User: The target is a DUF3081 domain-containing protein from an unclassified Oleiphilus.

Target sequence: MENRIEVRKLLLAAEKVRQHGEQKSGRYFYSGLTLEMSFDGYTFVLSTPKASISVFFHNKFQANYRNNIELEELYDLACKIAKTDAA

Starting nanobody, numbered sequentially along its chain: DVQLVESGGGVVQPGGSLRLSCVASGYTISDYVMGWYRQAPGKEREKVAHIAVFGLTGYADSAKGRFTISRDESKNTVYLQMNSLRPEDTAAYYCRAEGFFSEDSYWGQGTLVTVSS

Folding the sequences together gives this model.
């Protein structure tokens, strides 16, 4: 499951969430996906209530989830949002 | 291949301003964390500023409030606006590109800034 995760798609999803999402307390919310960015721009976290993916500089990430279904749901949502044309 | 070319260095009096430019070729700057570093004679190279994903920036304490990093993606160019220059800002200034999607790192050739009366 994790070997299918593409950091570029996660960044594209994060950009959509930042551009279109509602901002509260340093986080952005869009279509069920939450984005939190480091202040310096070297890392960010995409999450749902059940799972998270921390994305690090140099094409690295760490996922936190209880089972593969929760990770797949997060990643599938991120990929869907990454493809959104802002309408 | 990635290439970075700095320009805009020169001699300026204390209190003056300079704007450095770094033109990138061979890649899109949005895939990289772009930074400005400087090295004074006899000192180690130090980070001055960076601009990363989401347009987020960071500055060394010596630069905060006086220097502004920015980018223009349409020109594939990163800028460093330097205001209120001081003699201790005298150094060679280098542009750096660090891959967000790779471990690659690239340096420009440097541009010399001299702050003196």
């Amino acid at each position: 499951m994790e070997n299918r995760i593409e950091v570029r798609k996660l960044l594209l999803a994060a950009e959509k969430v930042r551009q279109h999402g509602e901002q509260k307390s340093g986080r952005y919310f869009y279509s069920g996906l939450t984005l939190e960015m480091s202040f310096d721009g070297y890392t960010f976290v995409l999450s749902t209530p059940k799972a998270s993916i921390s994305v690090f500089f140099h094409n690295k990430f760490q996922a936190n989830y209880r089972n593969n279904i929760e990770l797949e749901e997060l990643y599938d949502l991120a990929c869907k949002i990454a493809k959104t044309d802002a309408a | 291949d990635v290439q970075l070319v700095e320009s805009g260095g020169g001699v300026v009096q204390p209190g003056g301003s300079l704007r450095l430019s770094c033109v990138a070729s061979g890649y899109t700057i949005s895939d990289y964390v772009m930074g400005w570093y400087r090295q004074a004679p006899g000192k180690e190279r130090e980070k001055v500023a960076h601009i990363a994903v989401f347009g987020l920036t960071g500055y060394a304490d010596s630069a905060k409030g006086r220097f502004t990093i920015s980018r223009d993606e349409s020109k594939n160019t990163v800028y460093l606006q330097m205001n209120s220059l001081r003699p201790e800002d005298t150094a060679a200034y280098y542009c750096r590109a660090e891959g967000f999607f790779s471990e690659d790192s690239y340096w420009g050739q440097g541009t010399l800034v001299t702050v003196s009366s």

All structures and outcomes here are computed predictions, not laboratory measurements.

What does lysine in place of the binder's Ser102 do?

Expert: Ser102, in CDR3, makes a backbone hydrogen bond to target His58. The mutant ranks far worse than the starting design, which stays the running best. Lys102 only grazes His58, and binder Val53 loses contact with target Gly41. A long, positive side chain may disturb how the loop sits.

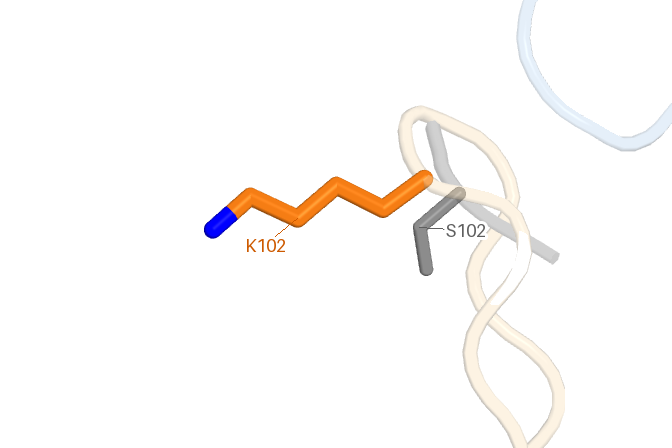
Lysine (orange) in place of Ser102 (gray), with no target residue (otherwise blue) near enough to draw. Dashes in these pictures mark polar contacts in a single prediction; some don't hold up in repeat predictions, and the text doesn't count them.

User: What about glutamate in place of Asp31 and lysine in place of Phe101?

Expert: Asp31, in CDR1, forms a salt bridge with target Arg8, while Phe101, in CDR3, rests against target Val7, Arg8 and Leu11. Computed binding goes down sharply, and the binder cannot be placed reliably. Lysine may be repelled by Arg8, though this pair cannot separate the changes.

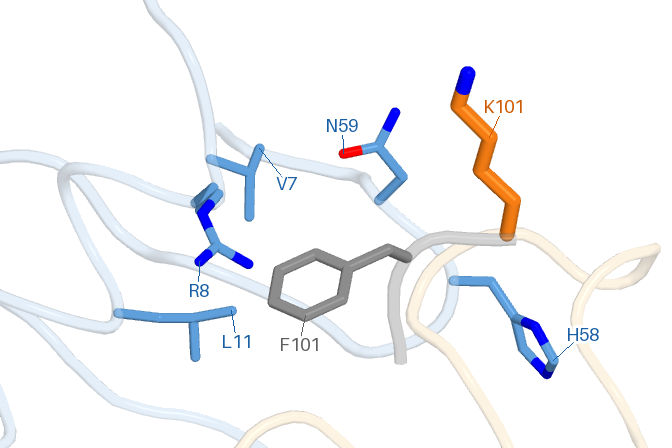
Lysine in place of Phe101, with target Val7, Arg8 and Leu11.

User: And isoleucine in place of Val53, with threonine in place of Glu98?

Expert: Val53, in CDR2, touches target Leu11 and Gly41, and Glu98, in CDR3, lies against target Phe57. Predicted binding is greatly reduced. No dependable arrangement of the complex emerges, so contacts cannot explain the loss.

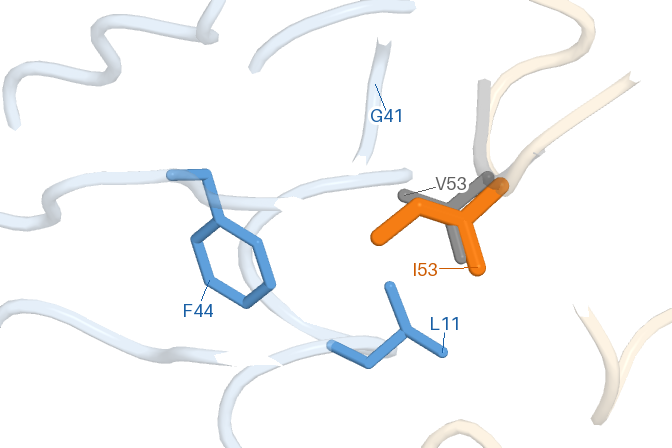
Isoleucine in place of Val53, with target Leu11, Gly41 and Phe44.

User: How does asparagine in place of Phe100 fare?

Expert: Phe100, in CDR3, nestles among target Val7, Phe44, Val55 and Phe57, and its backbone hydrogen bonds to those of target His58 and Asn59. This mutant ranks far worse, and its position on the target is uncertain. A small polar amide probably cannot replace a ring in such hydrophobic surroundings.

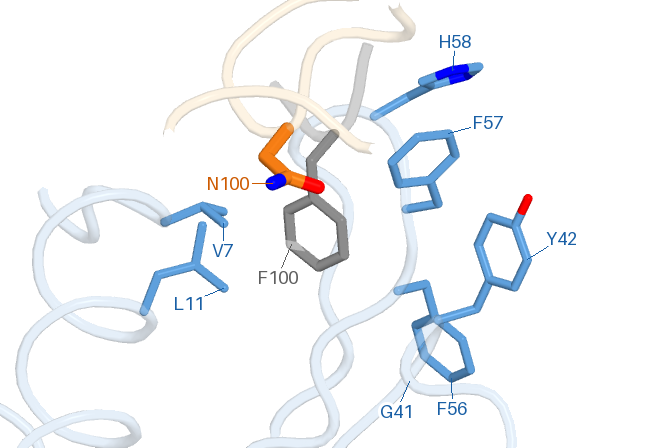
Asparagine in place of Phe100, with target Val7, Phe57 and His58.

User: What happens with proline in place of Leu56 and tyrosine in place of Phe101?

Expert: Leu56, in CDR2, contacts target Met37 and Gly41, while Phe101 covers target Val7, Arg8 and Leu11. Computed binding drops steeply, leaving no trustworthy structure. Proline might distort CDR2, or tyrosine's hydroxyl might fit poorly against the target helix.

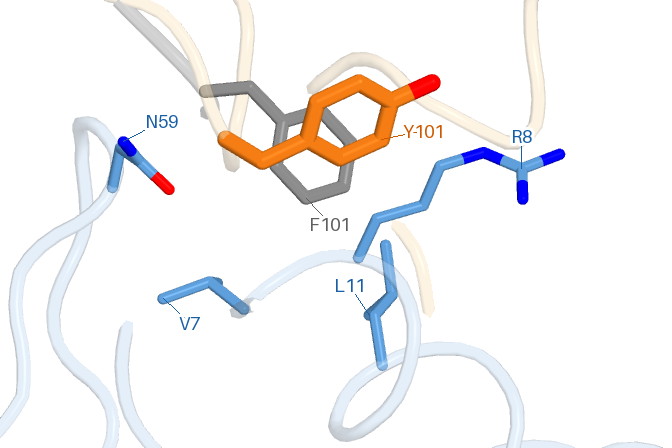
Tyrosine in place of Phe101, with target Val7, Arg8 and Leu11.

User: What about leucine in place of Phe54 and valine in place of Leu56?

Expert: Phe54, in CDR2, sits between the target's helical Leu11, Ala14, Glu15 and Arg18 and its strand residues Met37 and Phe44. Leu56 touches target Met37 and Gly41. Predicted binding is improved, and both changes enter the running best.

Leu54 keeps most of the ring's partners, now meeting Arg18 through a backbone hydrogen bond, and Val56 adds target Asp40. Binder Phe100 gains target Phe56, while binder Val53 loses Gly41. Smaller hydrophobic side chains may let CDR2 settle more comfortably, but neither change can be credited alone.

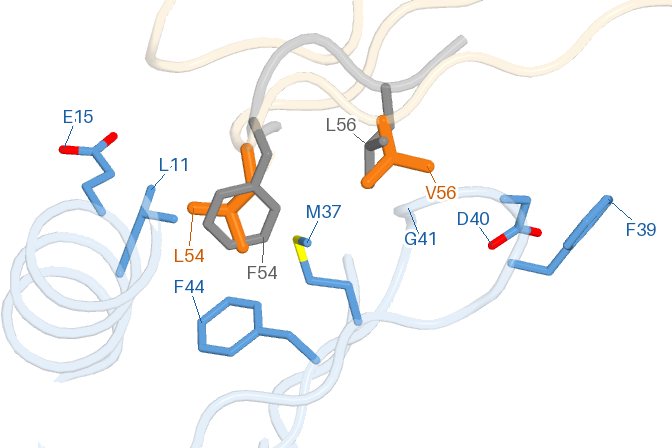
Leucine in place of Phe54 and valine in place of Leu56, with target Leu11, Met37, Asp40 and Phe44.

User: From there, what do threonine in place of Gly99 and tyrosine in place of Phe100 do?

Expert: Gly99, in CDR3, makes a backbone hydrogen bond to target His58, and Phe100 fills the hydrophobic pocket around target Phe44 and Phe57. The mutant ranks far worse. Tyr100 gains a hydrogen bond to the backbone of target Tyr42 but leaves target Val7, and binder positions 99 and 102 lose their bonds to His58. Either the branched threonine or the ring's new hydroxyl may displace the loop.

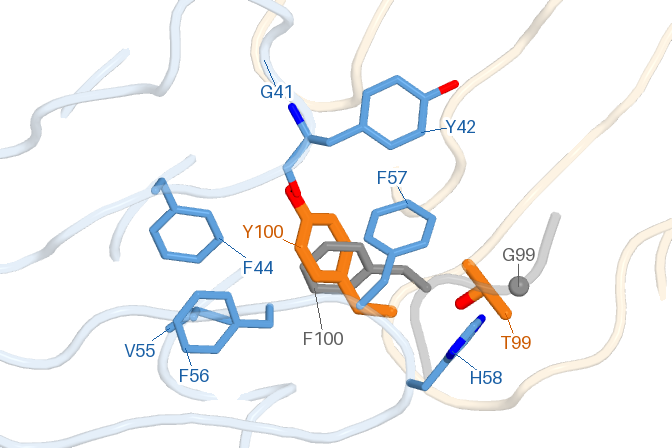
Threonine in place of Gly99 and tyrosine in place of Phe100, with target Tyr42, Phe57 and His58.

User: And glutamate in place of Asp31 by itself?

Expert: Asp31 pairs with target Arg8. Predicted binding is essentially unchanged, so the running best keeps aspartate. Glu31 preserves the salt bridge, although binder Gly99 and Ser102 lose their bonds to target His58. Either acid seems to serve, which points to Lys101 as the likelier problem in the earlier pair.

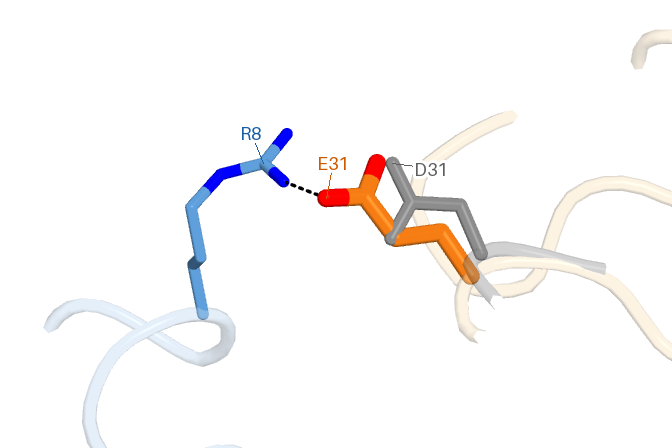
Glutamate in place of Asp31, with target Arg8.

User: How about methionine in place of Phe101?

Expert: Phe101 leans on target Val7, Arg8 and Leu11. This mutant ranks about the same and is not carried forward. Met101 keeps Val7 and Arg8 and trades Leu11 for target Asn59, suggesting that a hydrophobic chain suffices without a ring.

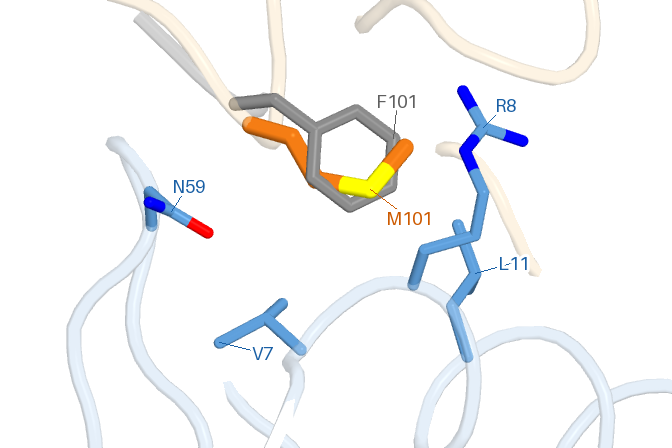
Methionine in place of Phe101, with target Val7, Arg8, Leu11 and Asn59.

User: What does leucine in place of Phe100 do?

Expert: Phe100 contacts target Val7, Phe44, Val55, Phe56 and Phe57. Computed binding goes down a long way. Leu100 keeps the backbone hydrogen bonds and picks up target Leu11, but no longer reaches Phe44, Val55 or Phe56. The pocket appears to need a ring's size and shape as well as hydrophobicity.

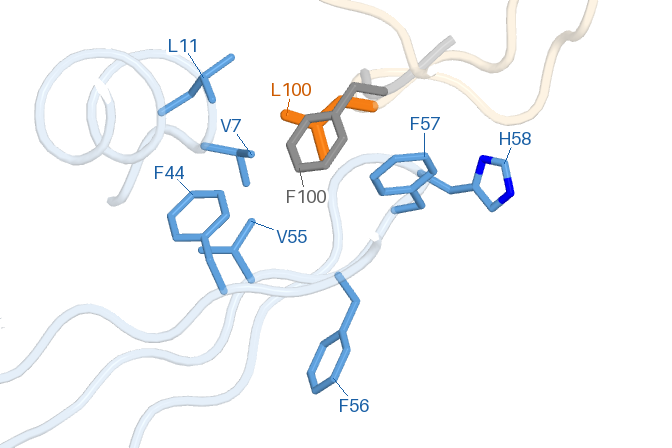
Leucine in place of Phe100, with target Val7, Leu11, Phe44 and Phe57.

User: And isoleucine in place of Val33, with lysine in place of Phe100?

Expert: Val33, in CDR1, touches target Tyr42 and Phe57, while Phe100 occupies the neighboring pocket. Predicted binding is strongly reduced. Ile33 keeps the same partners, but Lys100 retains only its backbone bonds to target His58 and Asn59. The lost ring packing is the likelier cause.

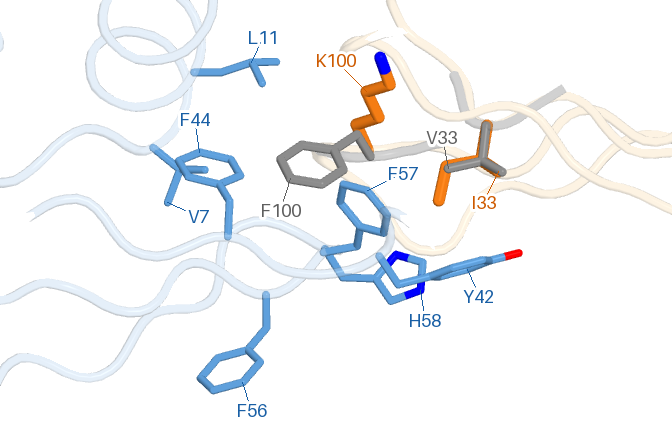
Isoleucine in place of Val33 and lysine in place of Phe100, with target Tyr42, Phe44 and Phe57.

User: What about glycine in place of Asp31 and phenylalanine in place of Val56?

Expert: Asp31 supplies the salt bridge to target Arg8, and Val56 meets target Met37, Asp40 and Gly41. The pair ranks far worse. Gly31 makes no lasting contact, and the binder's new Phe56 loses Asp40. The missing charge, the extra bulk or both could be responsible.

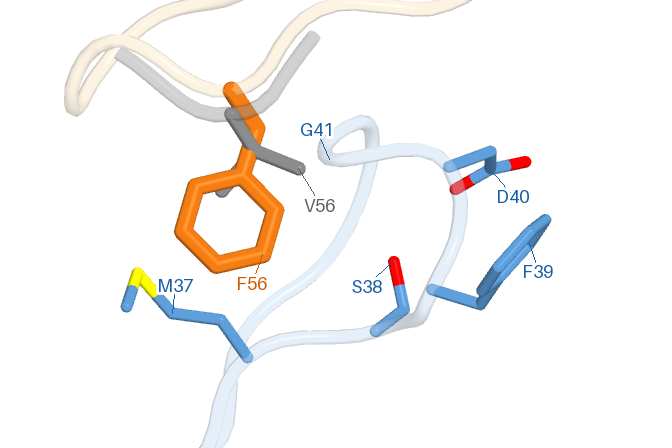
Phenylalanine in place of Val56, with target Met37, Asp40 and Gly41.

User: How do serine in place of Gly99 and leucine in place of Phe101 fare?

Expert: Gly99 bonds through its backbone to target His58, and Phe101 touches target Val7, Arg8 and Leu11. Computed binding goes up, making this the running best. Ser99 keeps the bond, while Leu101 holds Val7 and Arg8 but not Leu11. The contacts do not explain the gain. Serine may steady the loop, or leucine may fit the helix more easily.

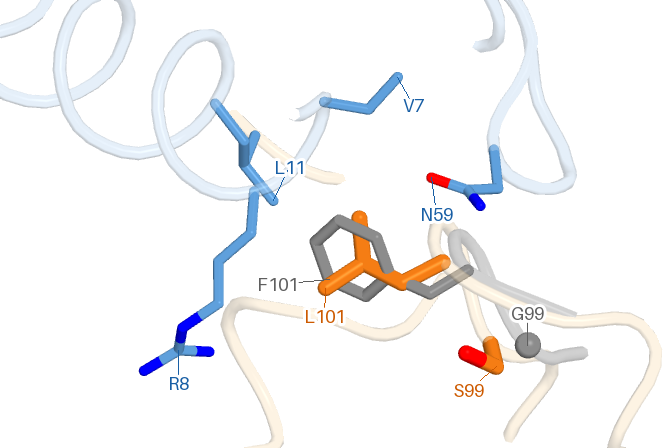
Serine in place of Gly99 and leucine in place of Phe101, with target Val7, Arg8 and Leu11.

User: What happens with valine in place of Asp31 and tryptophan in place of Phe100?

Expert: Asp31 pairs with target Arg8, and Phe100 spans the pocket from target Val7 to Val55. Predicted binding is reduced. Val31 gives up the salt bridge and touches target Leu11, which binder Leu54 loses. Trp100 keeps the backbone bonds but exchanges Val7 and Val55 for target Leu11, Gly41 and Tyr42. Both the lost charge and the rearranged packing may contribute.

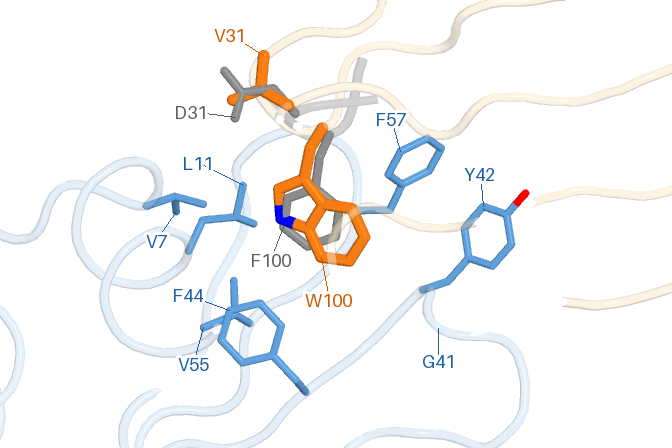
Valine in place of Asp31 and tryptophan in place of Phe100, with target Leu11, Tyr42 and Phe44.

User: And tyrosine in place of the binder's Gly58?

Expert: Gly58, in CDR2, has no consistent contact with the target. The mutant ranks better and becomes the running best. Tyr58 lies against Phe39 in a target loop, and binder Glu98 gains a hydrogen bond to target Tyr42. The ring probably extends the interface onto aromatic surface that glycine cannot reach.

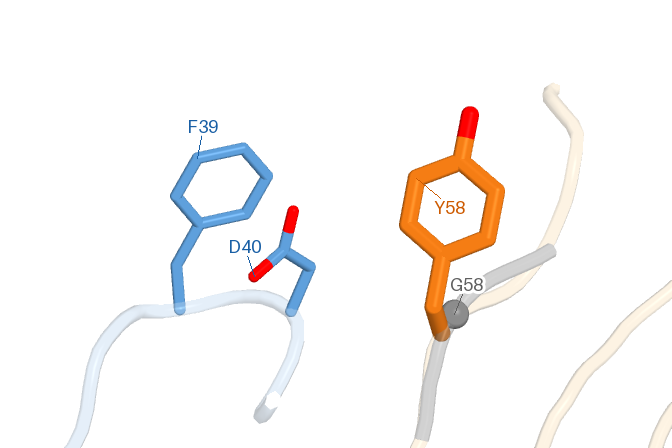
Tyrosine in place of Gly58, with target Phe39 and Asp40.

User: What about asparagine in place of Leu101 and aspartate in place of Ser102?

Expert: Leu101 rests on target Val7 and Arg8, and Ser102 makes a backbone hydrogen bond to target His58. Computed binding goes down steeply. Asn101 merely brushes target Arg8, His58 and Asn59, and Asp102 loses the bond. Giving up the hydrophobic contact and the bond together probably loosens CDR3.

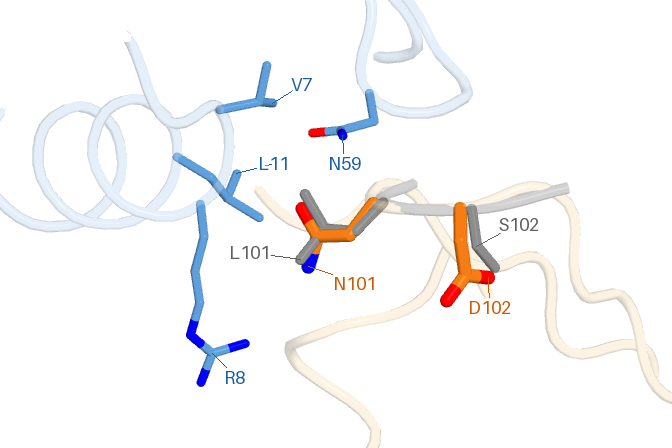
Asparagine in place of Leu101 and aspartate in place of Ser102, with target Val7, Arg8 and Asn59.

User: How do glycine in place of Ser99 and tryptophan in place of Phe100 fare?

Expert: Ser99 bonds to target His58, and Phe100 now touches target Val7, Tyr42, Phe44, Val55, Phe56 and Phe57. This mutant ranks worse. Trp100 keeps those partners and adds a hydrogen bond to Tyr42's backbone, but binder positions 99 and 102 lose their bonds to His58, and binder Val33 loses Phe57. The larger ring or the more flexible glycine may shift the loop.

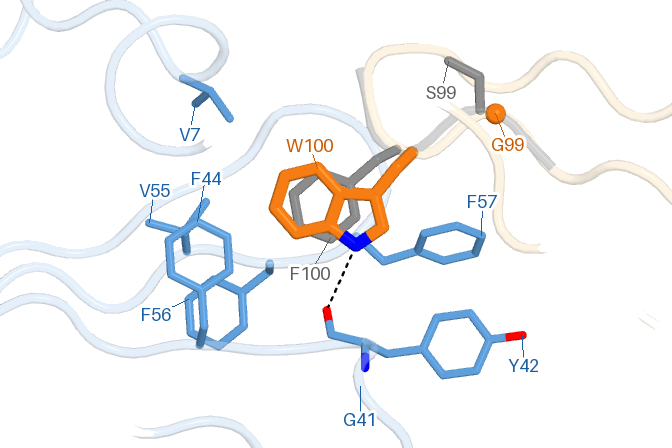
Glycine in place of Ser99 and tryptophan in place of Phe100, with target Tyr42, Phe44 and Phe57.

User: Which design is best overall?

Expert: The one carrying Leu54, Val56, Tyr58, Ser99 and Leu101. It ranks far better than the start, and its interface is predicted with confidence.

Final sequence: DVQLVESGGGVVQPGGSLRLSCVASGYTISDYVMGWYRQAPGKEREKVAHIAVLGVTYYADSAKGRFTISRDESKNTVYLQMNSLRPEDTAAYYCRAESFLSEDSYWGQGTLVTVSS

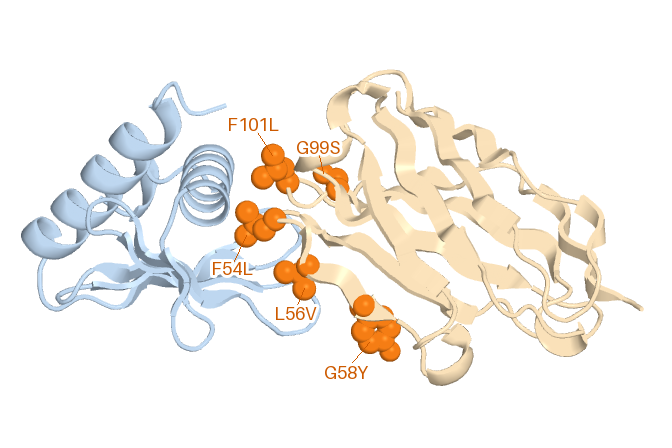
The final complex, with the target pale blue, the binder pale orange and side chains that differ from the start as orange spheres.

User: What does this target want from a binder?

Expert: The predictions favor phenylalanine at binder position 100, filling the pocket around target Phe44 and Phe57 while its backbone pairs with target His58 and Asn59. Around it, they favor serines at 99 and 102 and a hydrophobic side chain such as leucine at 101, against target Val7 and Arg8.

In CDR2, they favor Leu54 and Val56 together beside target Met37, and Tyr58 against target Phe39. In CDR1, either acid at 31 suits target Arg8.

They argue against asparagine or leucine at binder position 100 and lysine at 102. Lysine, tyrosine or tryptophan at 100, polar residues at 101, proline or phenylalanine at 56, and an uncharged residue at 31 also look worth avoiding, though that evidence comes only from paired changes.